Side-chain changes in a nanobody directed at a HEPN domain protein

The starting design is a nanobody (VHH) modelled against a largely helical face of a HEPN domain-containing protein from Chloroflexota. All structures and binding outcomes here are computed predictions, not measurements.

Target sequence: MYLDHVRQSLESAASNIENDFYATSINRSYYAIFYAASVLLLTKDISRSKHGGVIAAFRQHFVKPGLIETEYSDIYGDVMEARVDSDYDMTFDADPTTAAERLVDARRFVERVIQYLQESEWL

Starting design: EVQLVESGGGLVQAGGSLRLSCAASGSIANVYILGWYRQAPGKQRVVVASITGKGKPSYSNSVKGRFTISRDNAKNTVYLQMNSLKPEDTAVYYCWLFGRDLSLYWGQGTQVTVSS

Predicted structure:
């Protein structure tokens, strides 16, 4: 269920770049990370419904104990900030290279989550 | 699976030019987006240029007007023409490809060093 949402979010992020919808693409990249982090939390029987709750729990339960590298905490924060900036920036123009960077960041985060799931339980 | 191999890096004087090439082992005609990113020592990697499956190029502000991305689908090759090079362009340059299968592929990187 959540992994289908991750895939759908990445597909949407990439498609929106092709169609010049850069702010929407950044938003979809963020949701790919949000759903992937939610999957990680479920491996520890943790569920959060709020954006701030998910990133906080991810950092506390995966980053702080060293299960996931700090680089991915930075990726999560950077993409979350990019989503906020694209919604509220006075320019209102999301930059195409920023959208591409956030898509790449989101794909890297998702890959790390899949790797963790494979190493831990699912191979 | 697609393998990417960069070439064309090297040492060049400020104000000079280099052309980077990225040869793909498979078709690049049917992808969402291709691009180049660079990573300077101690810095995060940043996208400097990208080109969509529709052929639309985009550039970061730091390289706009100096760099040109292009592709040759018949040769499965992506290019980065770098003109008016500055010392701050010194980095390892990587090509990357985001495929329709949602796979992300990277090259090994090629070093570009711009001396003052």
């Amino acid at each position: 269920m959540y992994l289908d949402h991750v895939r759908q979010s990445l597909e949407s992020a990439a498609s929106n770049i092709e169609n010049d919808f850069y702010a929407t693409s950044i938003n979809r990249s963020y949701y790919a990370i949000f759903y992937a982090a939610s999957v990680l939390l479920l491996t520890k029987d943790i569920s959060r419904s709020k954006h701030g709750g998910v990133i906080a729990a991810f950092r506390q339960h995966f980053v702080k104990p060293g299960l996931i590298e700090t680089e991915y905490s930075d990726i999560y924060g950077d993409v979350m900030e990019a989503r906020v900036d694209s919604d509220y920036d006075m320019t209102f123009d999301a930059d195409p290279t920023t959208a591409a960077e956030r898509l790449v960041d989101a794909r890297r985060f998702v890959e790390r989550v899949i790797q963790y799931l494979q190493e831990s339980e699912w191979l | 699976e697609v393998q990417l191999v960069e070439s064309g890096g090297g040492l060049v004087q400020a104000g000079g030019s280099l052309r980077l090439s990225c040869a793909a082992s498979g078709s690049i005609a049917n992808v969402y987006i291709l691009g180049w990113y660079r990573q300077a020592p101690g810095k995060q990697r940043v996208v400097v240029a990208s080109i969509t499956g529709k052929g639309k190029p985009s550039y970061s502000n730091s390289v706009k007007g100096r760099f040109t991305i292009s592709r040759d689908n018949a040769k499965n090759t992506v290019y980065l023409q770098m003109n008016s090079l500055k010392p701050e362009d010194t980095a390892v340059y990587y090509c990357w490809l985001f495929g329709r299968d949602l796979s992300l592929y990277w090259g090994q990187g090629t070093q570009v060093t711009v001396s003052s």

Residues are numbered sequentially along each chain, not by an antibody scheme. From CDR3, W96, F98, L102 and L104 cover a strip that includes target L10, A14, A100, L103, V104 and R107. Binder Y32 lies against target A14, S15 and E18, while binder K54, K56 and R100 meet a polar edge formed by target E18, N19 and D20. The framework also takes part, with V47 against target T97 and E101, and W106 against target R108.

Compared with the starting design, the binder carrying S103->W shows a loss of predicted affinity. The CDR3 serine only grazes target R107, whereas the tryptophan lies against R107 and E111. However, binder L102 loses contact with target L10, and binder V47 loses its backbone hydrogen bond to target E101. Fitting the ring here may disturb the surrounding interface, and the change is dropped.

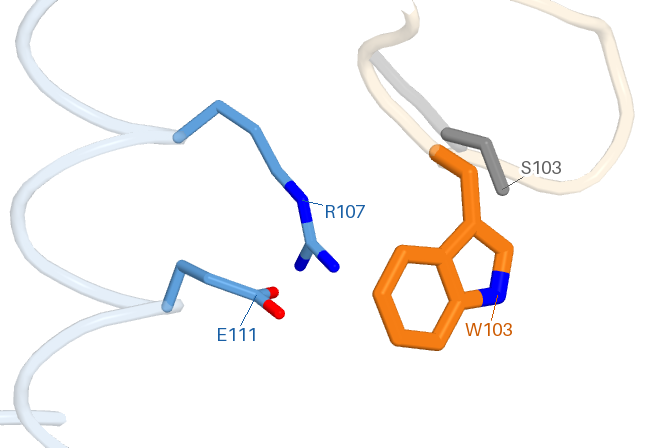
S103->W beside target R107 and E111, with the old side chain in gray, the new one in orange and target residues in blue. Only one of the repeated predictions is pictured each time, with dashes for its possible hydrogen bonds; some don't hold up in repeat predictions, and the text doesn't count them.

The binder is next altered by S58->A, and its predicted grip tightens. Both side chains rest against target P96 from CDR2, so the contacts alone do not explain the gain. Plausibly, a methyl group suits the nonpolar proline ring better than a hydroxyl that needs water or a hydrogen-bond partner. This design becomes the current lead.

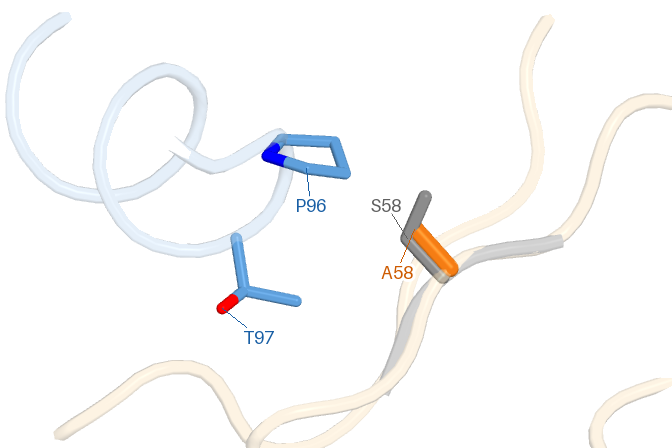
S58->A beside target P96 and T97.

G99->P + L102->S + S103->W is expected to leave the binder holding the target more tightly than the current lead does. Binder L102 gives up its contacts with target R7, L10 and E11 and its backbone hydrogen bond to R107, and the serine finds no lasting partner. Binder W103 now lies against target R7, L10, R107 and V110, much of the leucine's former site. Position 99 makes no persistent contact either way, though proline may stiffen the loop.

Elsewhere, binder I33 meets target I17, binder Q44 hydrogen-bonds to target D78 and binder R45 forms a salt bridge with target E71, while binder Y32, K56 and F98 shed some packing. Since the tryptophan alone is unfavorable in the starting design, shortening residue 102 may be what makes room for it, but no change can be credited separately. All three are carried forward with A58 as the current lead.

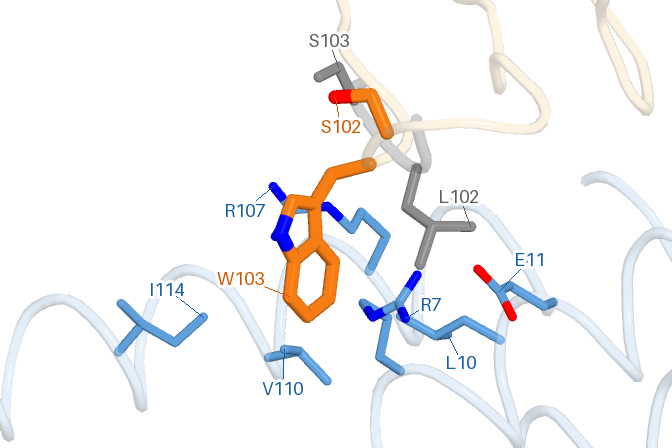
S103->W and L102->S among target R7, L10, E11, R107, V110 and I114.

Relative to the current lead, the design with A58->N + F98->L + L104->F shows a large loss of computed affinity. Binder N58 still meets target P96, and binder F104 keeps the leucine's contacts while adding target V104. The clearest difference is at binder position 98, where phenylalanine spans target L10, E11, A14 and L103 but leucine reaches only A14. Loss of that broad aromatic cover is a likely cause, although it is not isolated.

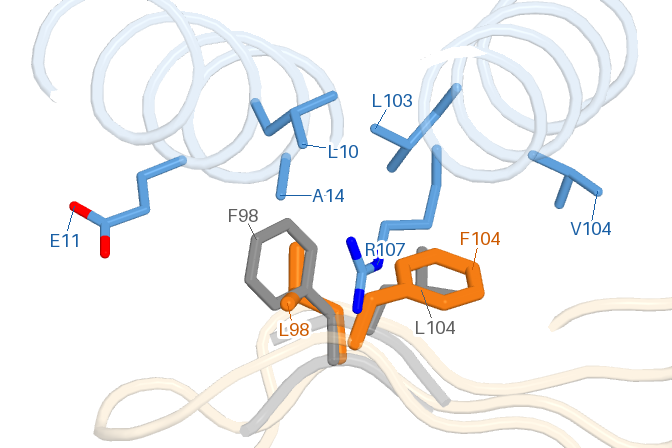
L104->F and F98->L with target L10, E11, A14, L103, V104 and R107.

The change V31->K, in CDR1, greatly loosens the modelled grip. The valine only brushes target E18, and although a lysine might seem a natural partner for that acid, the altered binder cannot be placed reliably on the target. So light a contact does not explain the loss; the valine may instead help shape its own loop.

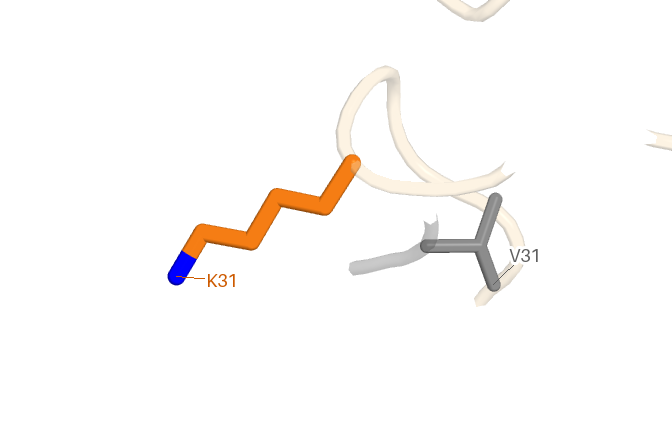
V31->K, with no target residue near enough to be drawn.

Y32->R is predicted to leave the binder attached less tightly. The CDR1 tyrosine covers target E11, A14 and S15. Arginine retains E11 and A14 and adds a salt bridge to E11, but loses S15. The charge pair apparently does not make up for a flat ring lying along the helix.

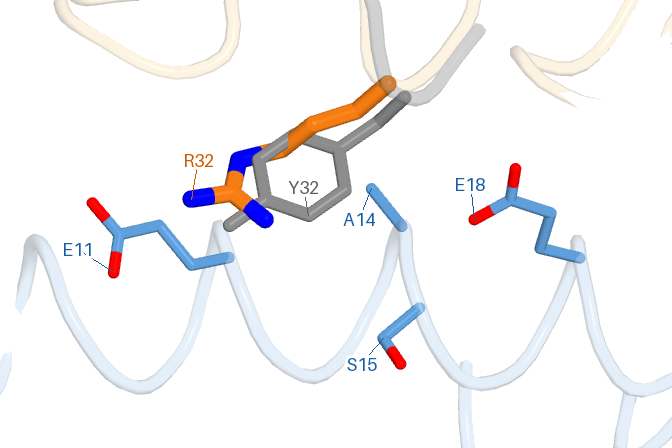
Y32->R beside target E11, A14, S15 and E18.

Against the current lead, the binder carrying K54->R shows essentially no change in predicted affinity. Either CDR2 side chain donates a hydrogen bond to target N19, so the larger charged group seems to add nothing. The lysine stays.

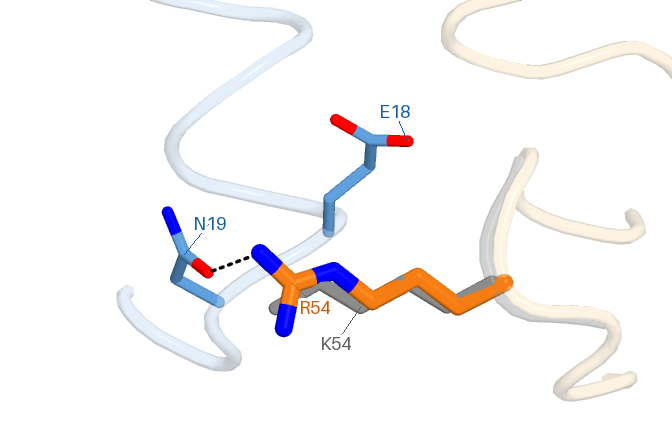
K54->R beside target E18 and N19.

With W96->M, the computed hold on the target weakens sharply. The tryptophan, at the base of CDR3, rests on target A100 and V104, while the methionine design has no dependable binding arrangement. Methionine is also hydrophobic but is slimmer and more flexible, which suggests that this patch needs the breadth and rigidity of the ring.

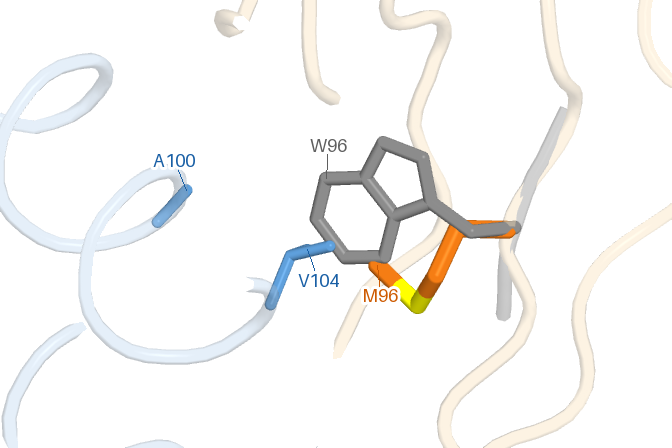
W96->M with target A100 and V104, the variant overlaid on the earlier design's pose.

Y32->F + T52->L + L104->I is expected to make binding much weaker. In the current lead, binder Y32 covers target E11, A14 and S15, and binder T52 sits against target E18. Binder L104 meets target L103 and R107, with a backbone hydrogen bond to the latter. The new design has no trustworthy placement, so the loss of hydroxyls near the target's glutamates cannot be separated from the altered branching in CDR3.

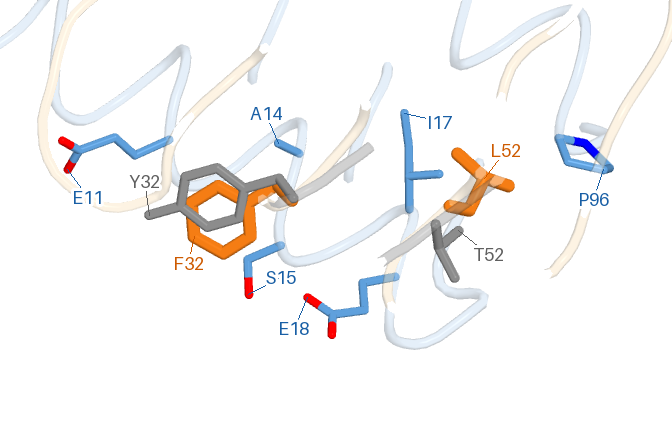
Y32->F and T52->L with target E11, A14, S15, I17, E18 and P96.

The design carrying T52->K shows a steep fall in predicted affinity from the current lead. The CDR2 threonine lies against target E18, but the lysine does not pair with that glutamate. The binder instead adopts a different pose, in which K52 forms salt bridges with target D85 and D89. The original site may have too little room for a long side chain, however suitable its charge.

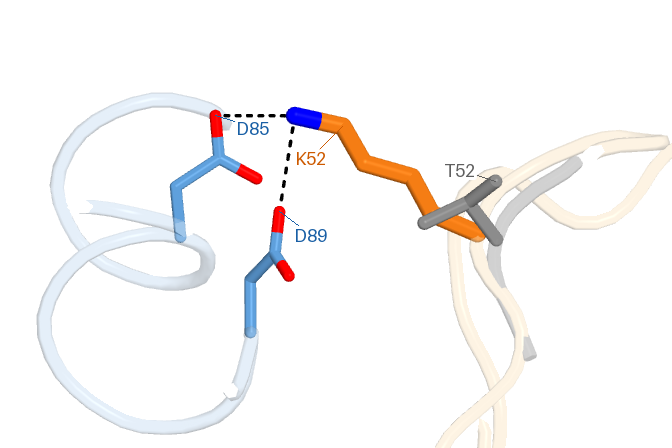
T52->K with target D85 and D89, the earlier binder overlaid on the variant's pose.

The binder is altered by Y32->F + G53->Y + K56->R, and its modelled grip becomes far looser. Beforehand, binder Y32 lies along the helix at target A14, the backbone of binder G53 hydrogen-bonds to target E18, and binder K56 pairs with target D20. Afterward the complex is too uncertain for contacts to be read. A bulky ring in place of glycine could distort CDR2, but the other changes may also contribute.

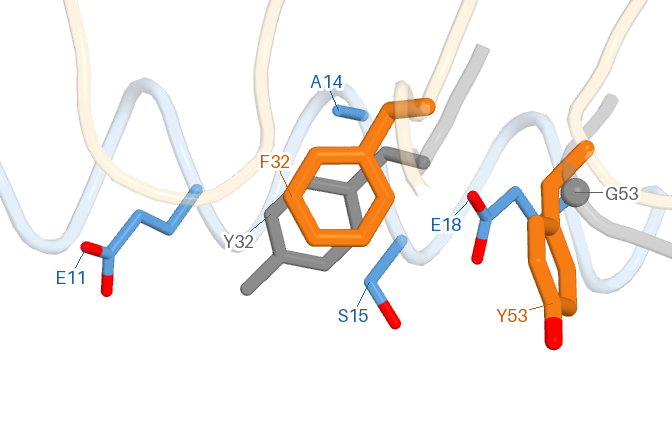
Y32->F and G53->Y near target E11, A14, S15 and E18.

Y32->S is predicted to leave the binder holding less tightly. In place of the tyrosine's packing against target E11, A14 and S15, serine only skims A14 and E18. A new hydrogen bond from binder K56 to target Y22 does not offset this. With both a small polar residue and a long charged one falling short, tyrosine's particular fit to this helix appears to matter.

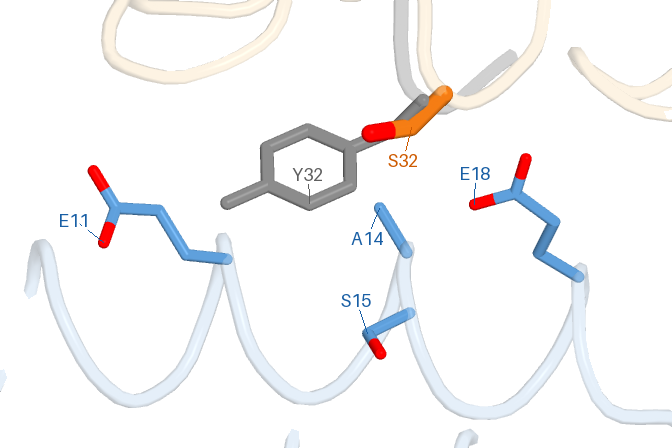
Y32->S beside target E11, A14, S15 and E18.

Set against the current lead, the binder carrying I33->L + T52->I + F98->W shows a large loss of predicted affinity. Before the changes, binder I33 meets target I17, binder T52 meets target E18, and binder F98 spans target L10, E11, A14 and L103. With them, no reliable complex emerges. Tryptophan may overfill the phenylalanine's site, or isoleucine may suit the glutamate less than threonine does, but no single change can be blamed.

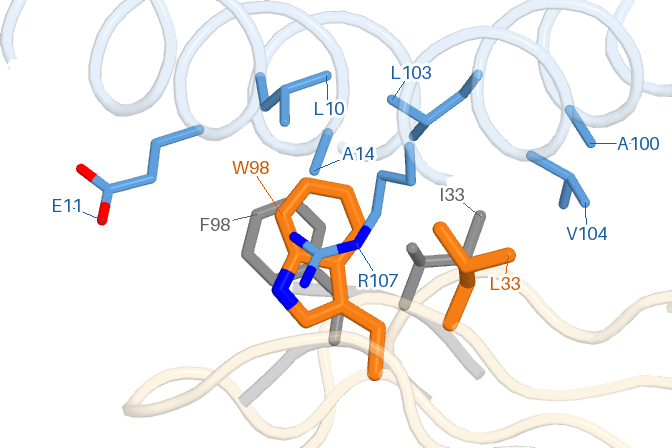
F98->W and I33->L with target L10, E11, A14, A100, L103, V104 and R107.

The binder is altered by Y59->S, and its computed grip stays about the same. Both tyrosine and serine make only glancing contact with target T97, consistent with a CDR2 position at the margin of the interface. The change is not kept.

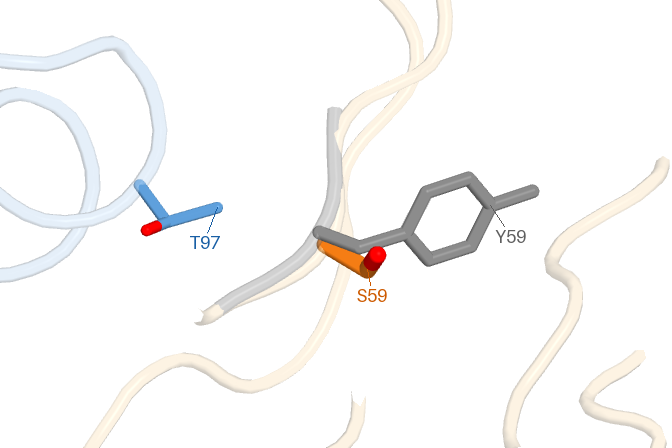
Y59->S beside target T97.

I33->V + Y59->A + L104->G is expected to leave the binder holding about as tightly as before. Binder V33 still meets target I17, and binder A59 stays at the fringe of target T97. Binder G104 loses the packing against target L103 and R107 but keeps the backbone hydrogen bond to R107, which needs no side chain. Meanwhile binder Y32 gains a hydrogen bond to target E11, binder K54 reaches target E18, and binder F98 trades target E11 for R107. These adjustments may compensate for the missing leucine. The current lead stands.

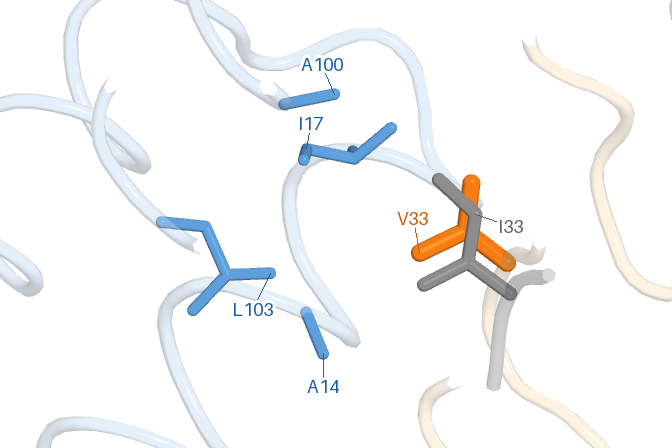
I33->V near target A14, I17, A100 and L103.

In comparison with the current lead, the design with K54->H shows no appreciable change in predicted affinity. Histidine gives up the lysine's hydrogen bond to target N19 and rests against target E18, which binder Y32 now also reaches. The exchange seems roughly even, and the change is not kept.

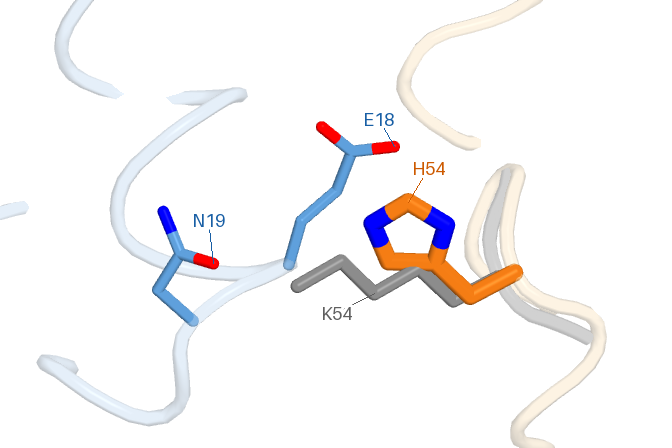
K54->H beside target E18 and N19.

The best design overall carries S58->A + G99->P + L102->S + S103->W. It has a confidently modelled interface and is predicted to bind far better than the starting design.

Final design: EVQLVESGGGLVQAGGSLRLSCAASGSIANVYILGWYRQAPGKQRVVVASITGKGKPAYSNSVKGRFTISRDNAKNTVYLQMNSLKPEDTAVYYCWLFPRDSWLYWGQGTQVTVSS

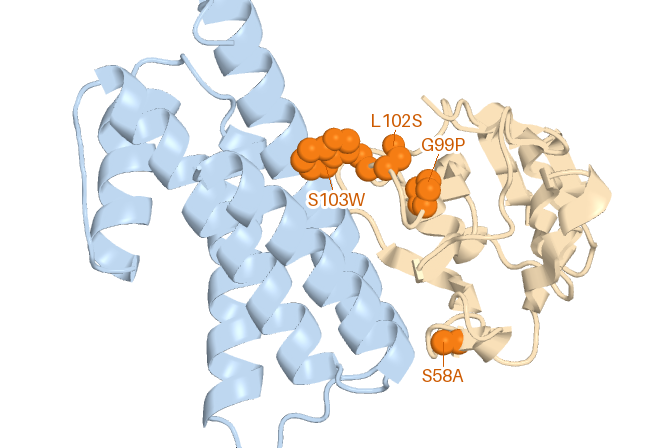
The whole final complex, with the target in pale blue, the binder in pale orange and the side chains that differ from the starting design as orange spheres.

The predictions favor aromatic cover along the target's helices: binder W96 on target A100 and V104, binder F98 across target L10, A14 and L103, and binder Y32 along target E11, A14 and S15. Tryptophan at binder 103 extends this cover to target R7 and V110, but is favored only in the company of binder P99 and S102. A small nonpolar residue at binder 58 suits target P96. At the acidic edge, the favored arrangement keeps binder T52 and G53 compact beside target E18, with binder R100 and K56 pairing with target E18 and D20, respectively.

Binder positions 54 and 59 tolerate the substitutions tried, and position 104 can lose its side chain in a design that retains the backbone hydrogen bond to target R107. The predictions disfavor exchanging the rings at binder 32 and 96 for nonaromatic side chains, and placing long, positively charged residues at binder 31, 32 or 52 merely because a target glutamate is near. Changes at binder 53 and 98 also warrant caution, although their predicted losses come only from designs with several changes at once.